# A helical minibinder against a Naegleria EF-1-gamma domain

The target was an EF-1-gamma C-terminal domain-containing protein from Naegleria, and the sequence used may represent only one domain of it.

Target sequence: MDINEFKRKYSNESDTKAVCDWMFEKISAAPEAWSFWQADYKYNDELSGPAWMQANLVEGYFRNLEALHKNCFASALVLAKDSAQRISMIWLVPTQNYPAEFNSPEIAGSKICEGFDLVKLDPTNETDKQKIIDYFVWNETPGTFDGYSYASGKIFK

The binding site brought together helical residues (R8, Y10, S11, N12, T16, F136 and V137), strand residues (Y150, K154 and I155) and loop residues (E13, S14, W138, E140 and K157). The binder was a 71-residue miniprotein.

Starting design: MSEAERAAERLREVRAEIEADLPRLSEEDQARFVRELARRGVDFEDEELDDEAIDILERMWEEFKPEYLPQ

All structures and outcomes described here were computed, and none was confirmed by experiment. Each variant was built on the working design, the best found up to that point, and compared with it.

Initially, most contacts came from binder helix 2. R35 formed a salt bridge with target E140 and a hydrogen bond to the backbone of W138, packing against both, while A38 also rested on W138. R39 lay against target Y10, T16 and W138, and hydrogen-bonded to T16 and the backbones of Y10 and E13. R40 engaged target S11 and N12, and R59, on helix 3, also reached N12. Substitutions below always refer to the binder.

## Helix 2 and the adjoining loop

R35F+A38L ranked far lower than the starting design, and no reliable bound arrangement emerged. Phenylalanine could not reproduce the salt bridge from R35 to target E140, and leucine added bulk where A38 met W138. Either change could have been responsible.

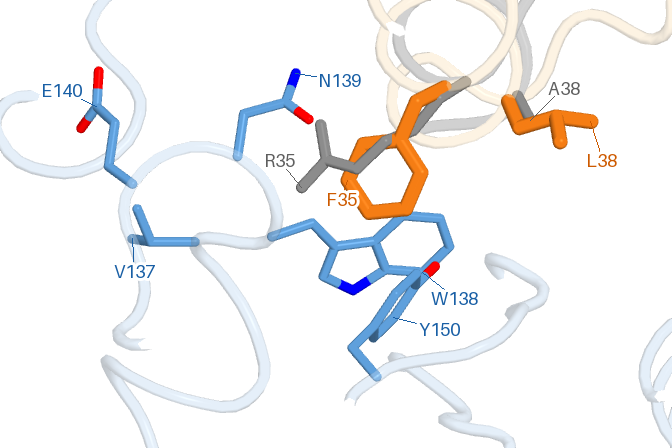
R35F+A38L beside target W138, E140 and Y150, with old side chains in gray, new ones in orange and target residues in blue. Throughout, dashed lines are the polar contacts of just the one model drawn; only those that persist from model to model count as bonds in the text.

G41D ranked about level with the working design and was not retained. This loop position went from grazing target K157 to packing against it, but the backbone of binder R40 lost its hydrogen bond to target S11. The gain and loss may have offset each other.

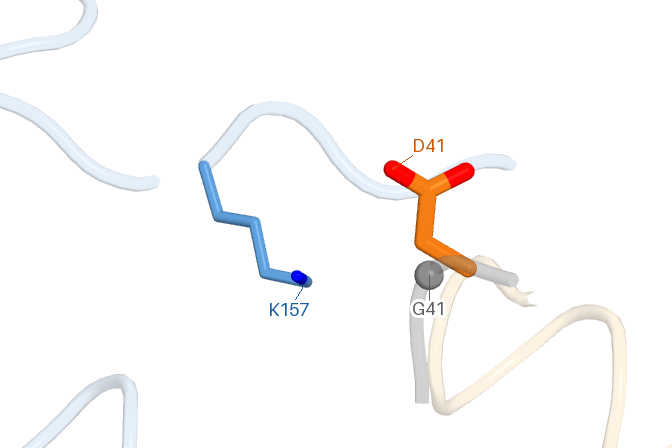
G41D next to target K157.

R39W was predicted to be very harmful, leaving the binder without a dependable placement. Arginine had combined packing on target Y10, T16 and W138 with hydrogen bonding from its guanidinium tip. A rigid, largely nonpolar indole probably could not fill both roles.

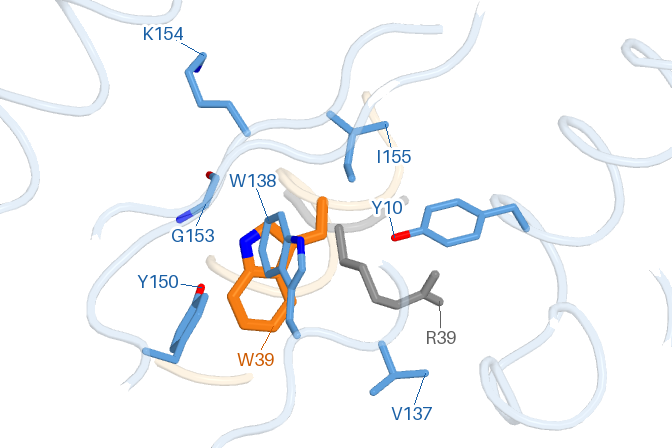
R39W laid onto the earlier design's pose, near target Y10, V137 and W138.

R39S+R40A also ranked far lower, with no credible complex. Shortening these side chains removed the reach with which R39 had met target T16 and W138, and R40 the backbone of N12. The cost of each could not be separated.

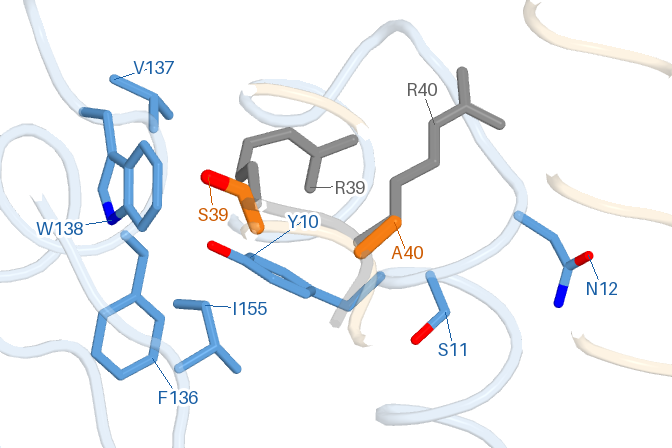
R39S+R40A superimposed on the earlier pose, with target Y10, S11, N12 and W138.

For R35L+E63R, the prediction was again strongly harmful, and the binding mode was uncertain. Leucine offered nonpolar surface to target W138 but no charge for E140. Because E63, on helix 3, had made no stable target contact, position 35 was the likelier cause, although it was not changed alone.

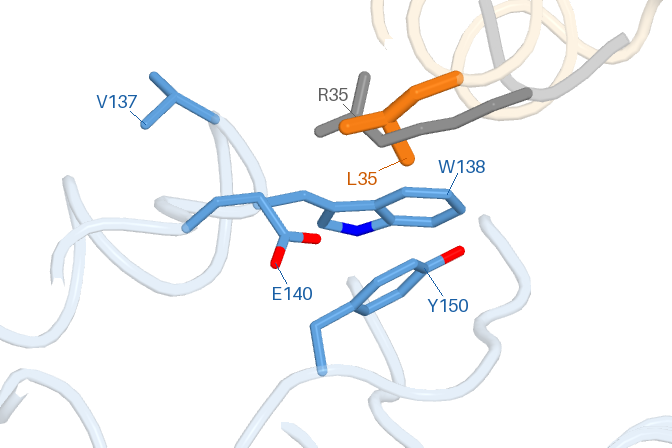
R35L near target W138, E140 and Y150.

R39Y+R40W ranked much lower and could not be placed reliably on the target. Aromatic rings replaced flexible, charged donors that had bonded to the backbone from target Y10 to E13. That polar stretch may have been poorly suited to them.

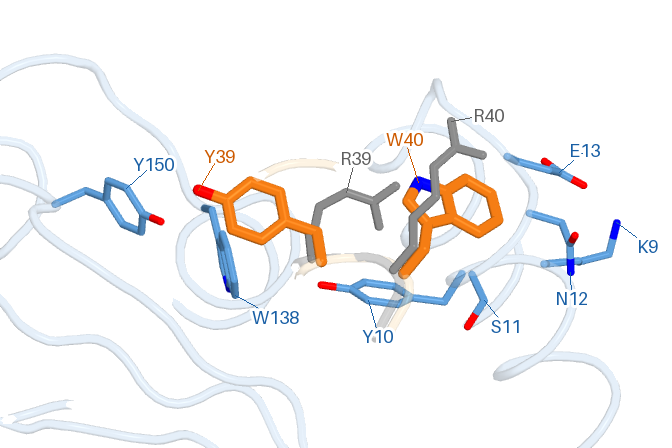
R39Y+R40W laid onto the earlier pose, beside target Y10, S11, N12, E13 and W138.

R35K ranked higher and became the working design. Lysine preserved the salt bridge to target E140, the hydrogen bond to the W138 backbone and the packing on both residues, and it additionally packed against Y150. The slimmer side chain appeared to fit this aromatic patch better while still supplying a positive charge.

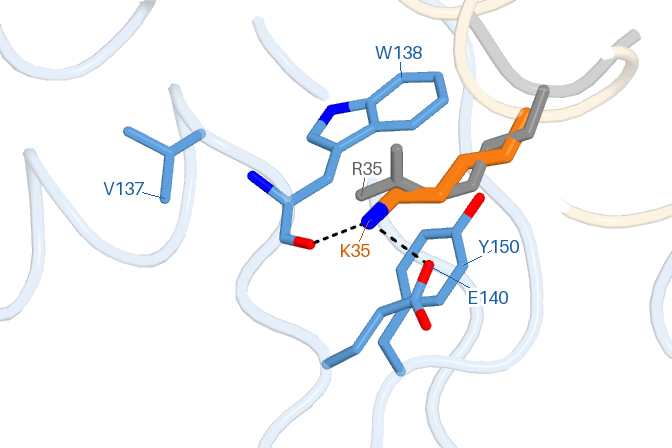
R35K among target V137, W138, E140 and Y150.

## Helix 3 and positions outside the contact surface

D29N+A53N was predicted to be helpful, and both substitutions were carried forward. On helix 3, A53 had lacked a stable contact, whereas the asparagine hydrogen-bonded to target K157, for which an amide oxygen is a natural acceptor. Position 29, on helix 2, engaged the target neither before nor after. The new bond was a plausible explanation, but removing the charge at 29 may also have contributed.

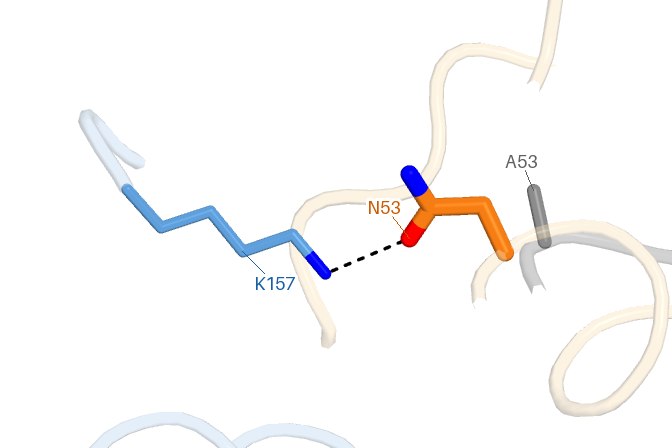
A53N and target K157.

With L22F+M60F, the design ranked higher again, and the pair joined the working design. Neither position, on helices 1 and 3 respectively, made a steady target contact in either form, and binder K35 actually lost its hydrogen bond to the W138 backbone. The contacts therefore did not explain the gain. Improved packing within the binder was one possibility.

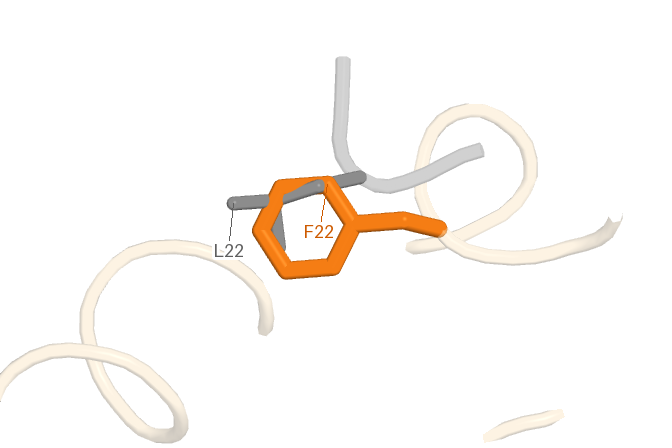
L22F, with no target residue close enough to be drawn.

## The pocket between Y10, T16 and W138

R39E ranked far below the working design and yielded no trustworthy complex. In the working design, R39 bonded to target T16 and the backbones of Y10 and E13, and packed on T16 and W138. Glutamate is shorter and cannot donate hydrogen bonds to backbone carbonyls, and its charge may have been unwelcome near E13.

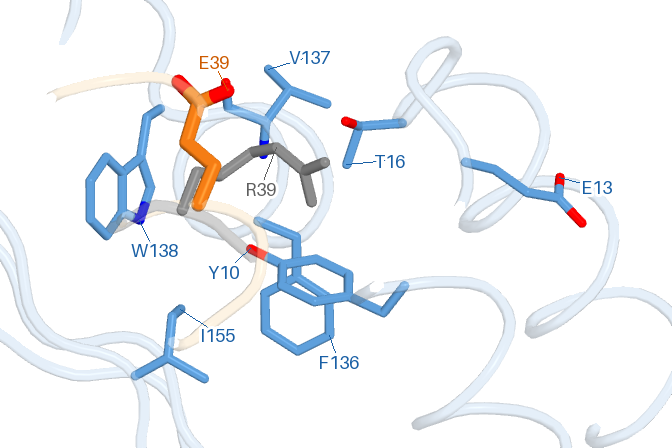
R39E superimposed on the earlier pose, among target Y10, E13, T16 and W138.

R39H+N53D was predicted to be harmful. Histidine packed against target Y10, T16, V137 and W138 and hydrogen-bonded to Y10 and the F136 backbone, but the arginine's own hydrogen bonds disappeared, as did the bond from binder R40 to the N12 backbone. D53 converted the hydrogen bond with target K157 into a salt bridge. The new interactions apparently fell short of replacing the old ones.

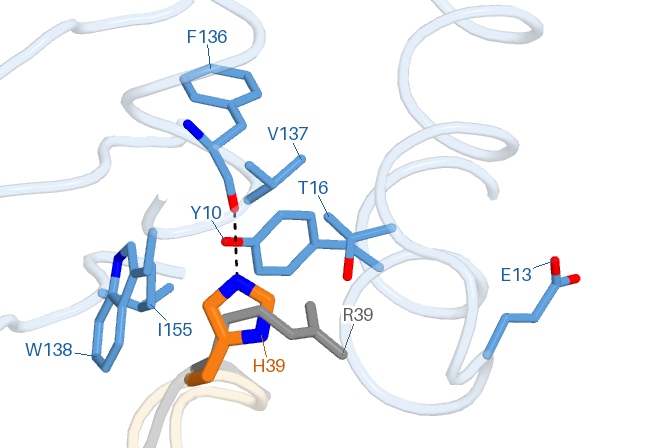
R39H with target Y10, T16, F136, V137 and W138.

R39Y+E63D ranked far lower. Tyrosine also packed on target Y10, T16, V137 and W138 and bonded to the F136 backbone, without recovering the hydrogen bonds of R39. Elsewhere, binder K35 stopped packing on E140, R40 lost its bond to the N12 backbone, and position 63 no longer brushed S14. Filling the pocket with a ring seemed insufficient, though the two substitutions were not separated.

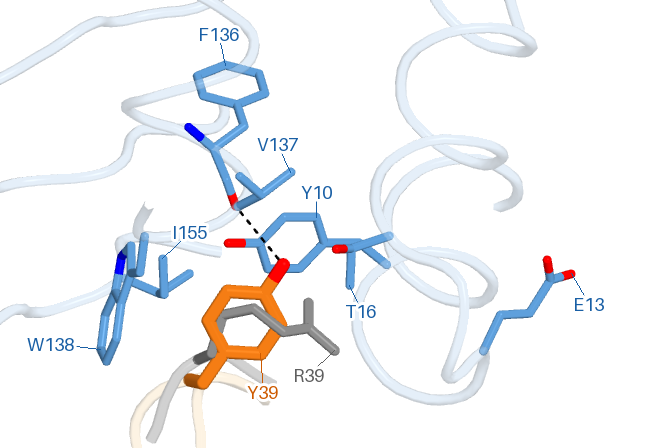
R39Y with target Y10, T16, F136, V137 and W138.

R39K+E63A was predicted to be very harmful. Lysine retained the charge and the hydrogen bond to target T16, and packed on Y10, T16 and W138, but it bonded to the backbone of V137 in place of Y10 and E13. Binder R40 shifted its hydrogen bonds from S11 and N12 to E13 and T16, N53 released K157, and K35 regained the W138 backbone. A63 lost the marginal contact with S14. With the caveat that position 63 also changed, the rearrangement suggested that the shape of the guanidinium group mattered as well as its charge.

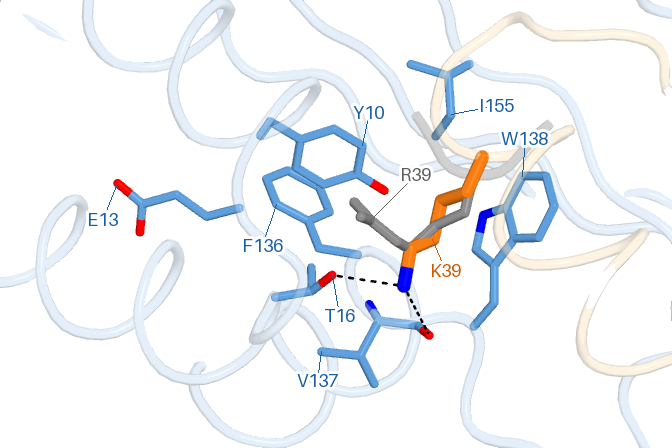
R39K with target Y10, E13, T16, V137 and W138.

## Around the S11 to S14 segment

E58R was predicted to be harmless, with no clear benefit, and was not kept. This helix 3 position made no steady target contact as either residue, which probably explained its tolerance of a charge reversal.

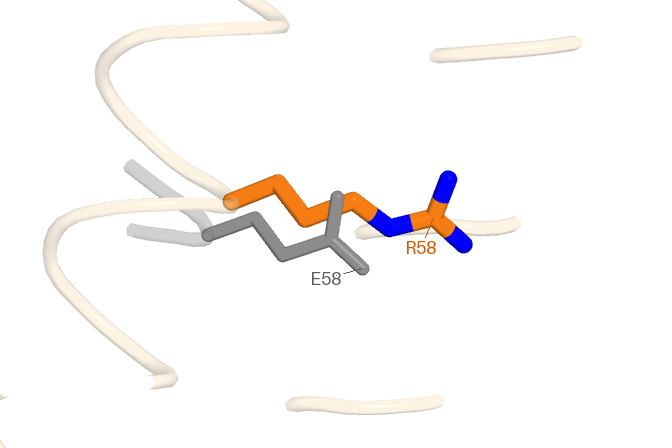
E58R, with no target residue near enough to be shown.

E36M ranked far lower. E36, on helix 2, had only skimmed target E13 and S14, and methionine made no stable contact. However, binder R39 lost its bonds to the Y10 and E13 backbones and K35 ceased packing on E140, while R59 gained a bond to the N12 backbone. The glutamate may have helped to orient its positively charged neighbors, an indirect role that its own target contacts would not reveal.

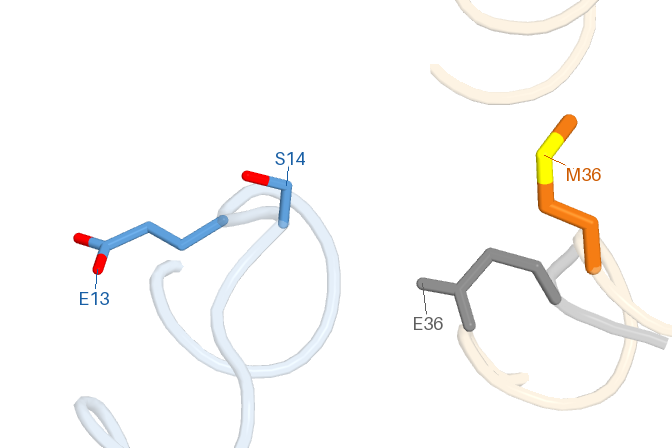
E36M beside target E13 and S14.

R39L+E52Y was strongly harmful in the prediction. Leucine packed on target Y10 and W138 but could form no side-chain hydrogen bonds. On helix 3, Y52 extended a faint contact with target R8 to K7, S11, N12 and K157, all equally tenuous. Binder R59 came to rest on N12, but R40 lost its bond to that residue's backbone and I56 moved off S11. Scattered light contacts seemed a poor exchange for the polar network.

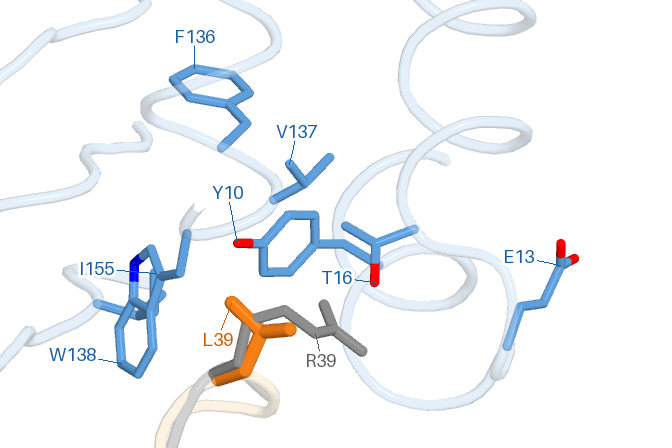
R39L near target Y10, E13, T16 and W138.

I56H ranked much lower. Where isoleucine on helix 3 had simply packed on target S11, histidine packed on S11 and N12 and bonded to the S11 backbone. Binder K35 recovered its bond to the W138 backbone, but N53 lost its bond to K157. The ring may have displaced helix 3, although the contacts alone hardly accounted for so large a drop.

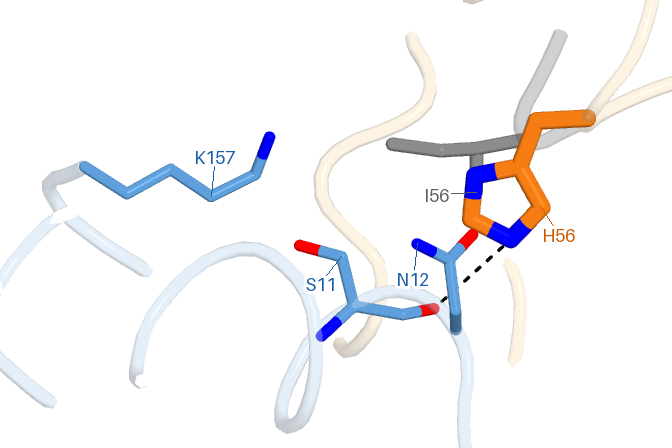
I56H with target S11, N12 and K157.

## The W138 and K157 sides of the site

K35E+G41W ranked far lower, and its position on the target was unresolved. K35 had paired with target E140 and packed on W138 and Y150, so glutamate would be expected to introduce repulsion. Tryptophan might also have crowded the loop, where glycine had only grazed target I155 and K157.

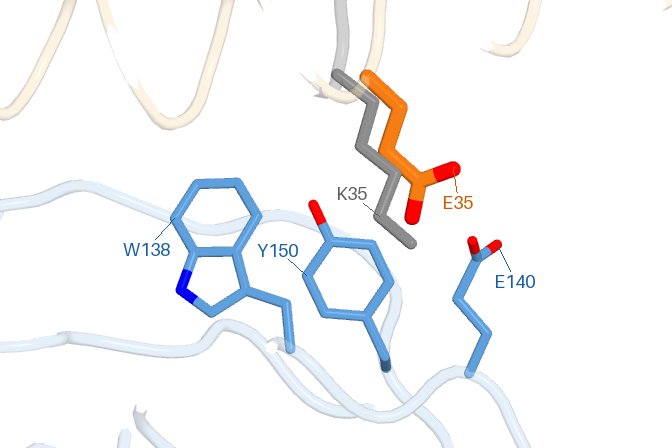
K35E laid onto the earlier pose, near target W138, E140 and Y150.

R39H+N53V was predicted to be very harmful. Histidine again bonded to target Y10 and the F136 backbone in place of the arginine's partners, packing on Y10, T16 and W138. Valine made no stable contact, so the bond to K157 was lost, though binder K35 regained the W138 backbone. The drop exceeded that of R39H+N53D, which supported the value of a polar partner for K157, at least with histidine at 39.

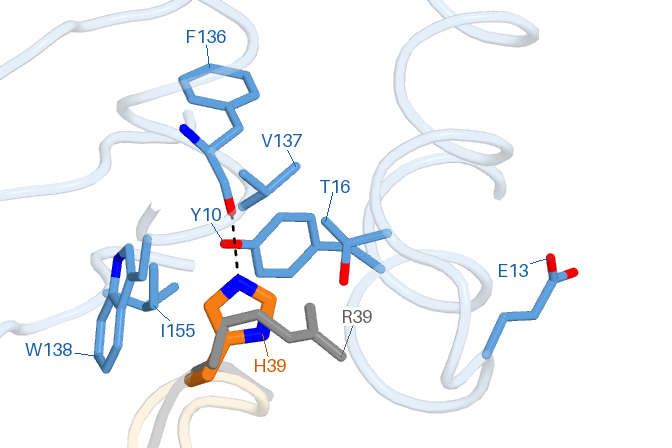
R39H with target Y10, T16, F136 and W138.

## The resulting interface

The best design overall carried L22F+D29N+R35K+A53N+M60F. It ranked far higher than the starting design, and its interface was predicted with confidence.

Final design: MSEAERAAERLREVRAEIEADFPRLSEENQARFVKELARRGVDFEDEELDDENIDILERFWEEFKPEYLPQ

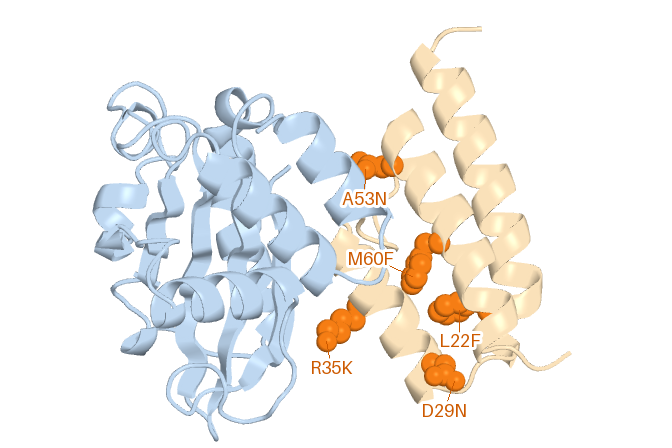
The final complex, with the target in pale blue, the binder in pale orange and side chains that differ from the start as orange spheres.

The predictions favored a cluster of positive residues on binder helix 2. Position 39 called for arginine, which bonded to target T16 and the Y10 and E13 backbones while packing on W138. Every variant that replaced it ranked lower. Position 35 suited a cation that could pair with target E140, preferably lysine, which also reached Y150. A38 against W138 and R40 against S11 and N12 completed this face, although neither was varied alone.

On helix 3, the favored arrangement was a hydrogen-bond acceptor at 53 for target K157 and isoleucine at 56 against S11. The predictions also supported keeping E36 and the F22 and F60 pair, despite their having little or no target contact, while positions 41 and 58 tolerated aspartate and arginine, respectively. They argued against nonpolar or acidic residues at 35, any replacement at 39, methionine at 36 and histidine at 56. Extra contacts were generally not predicted to help when they came at the expense of the existing hydrogen bonds around R39.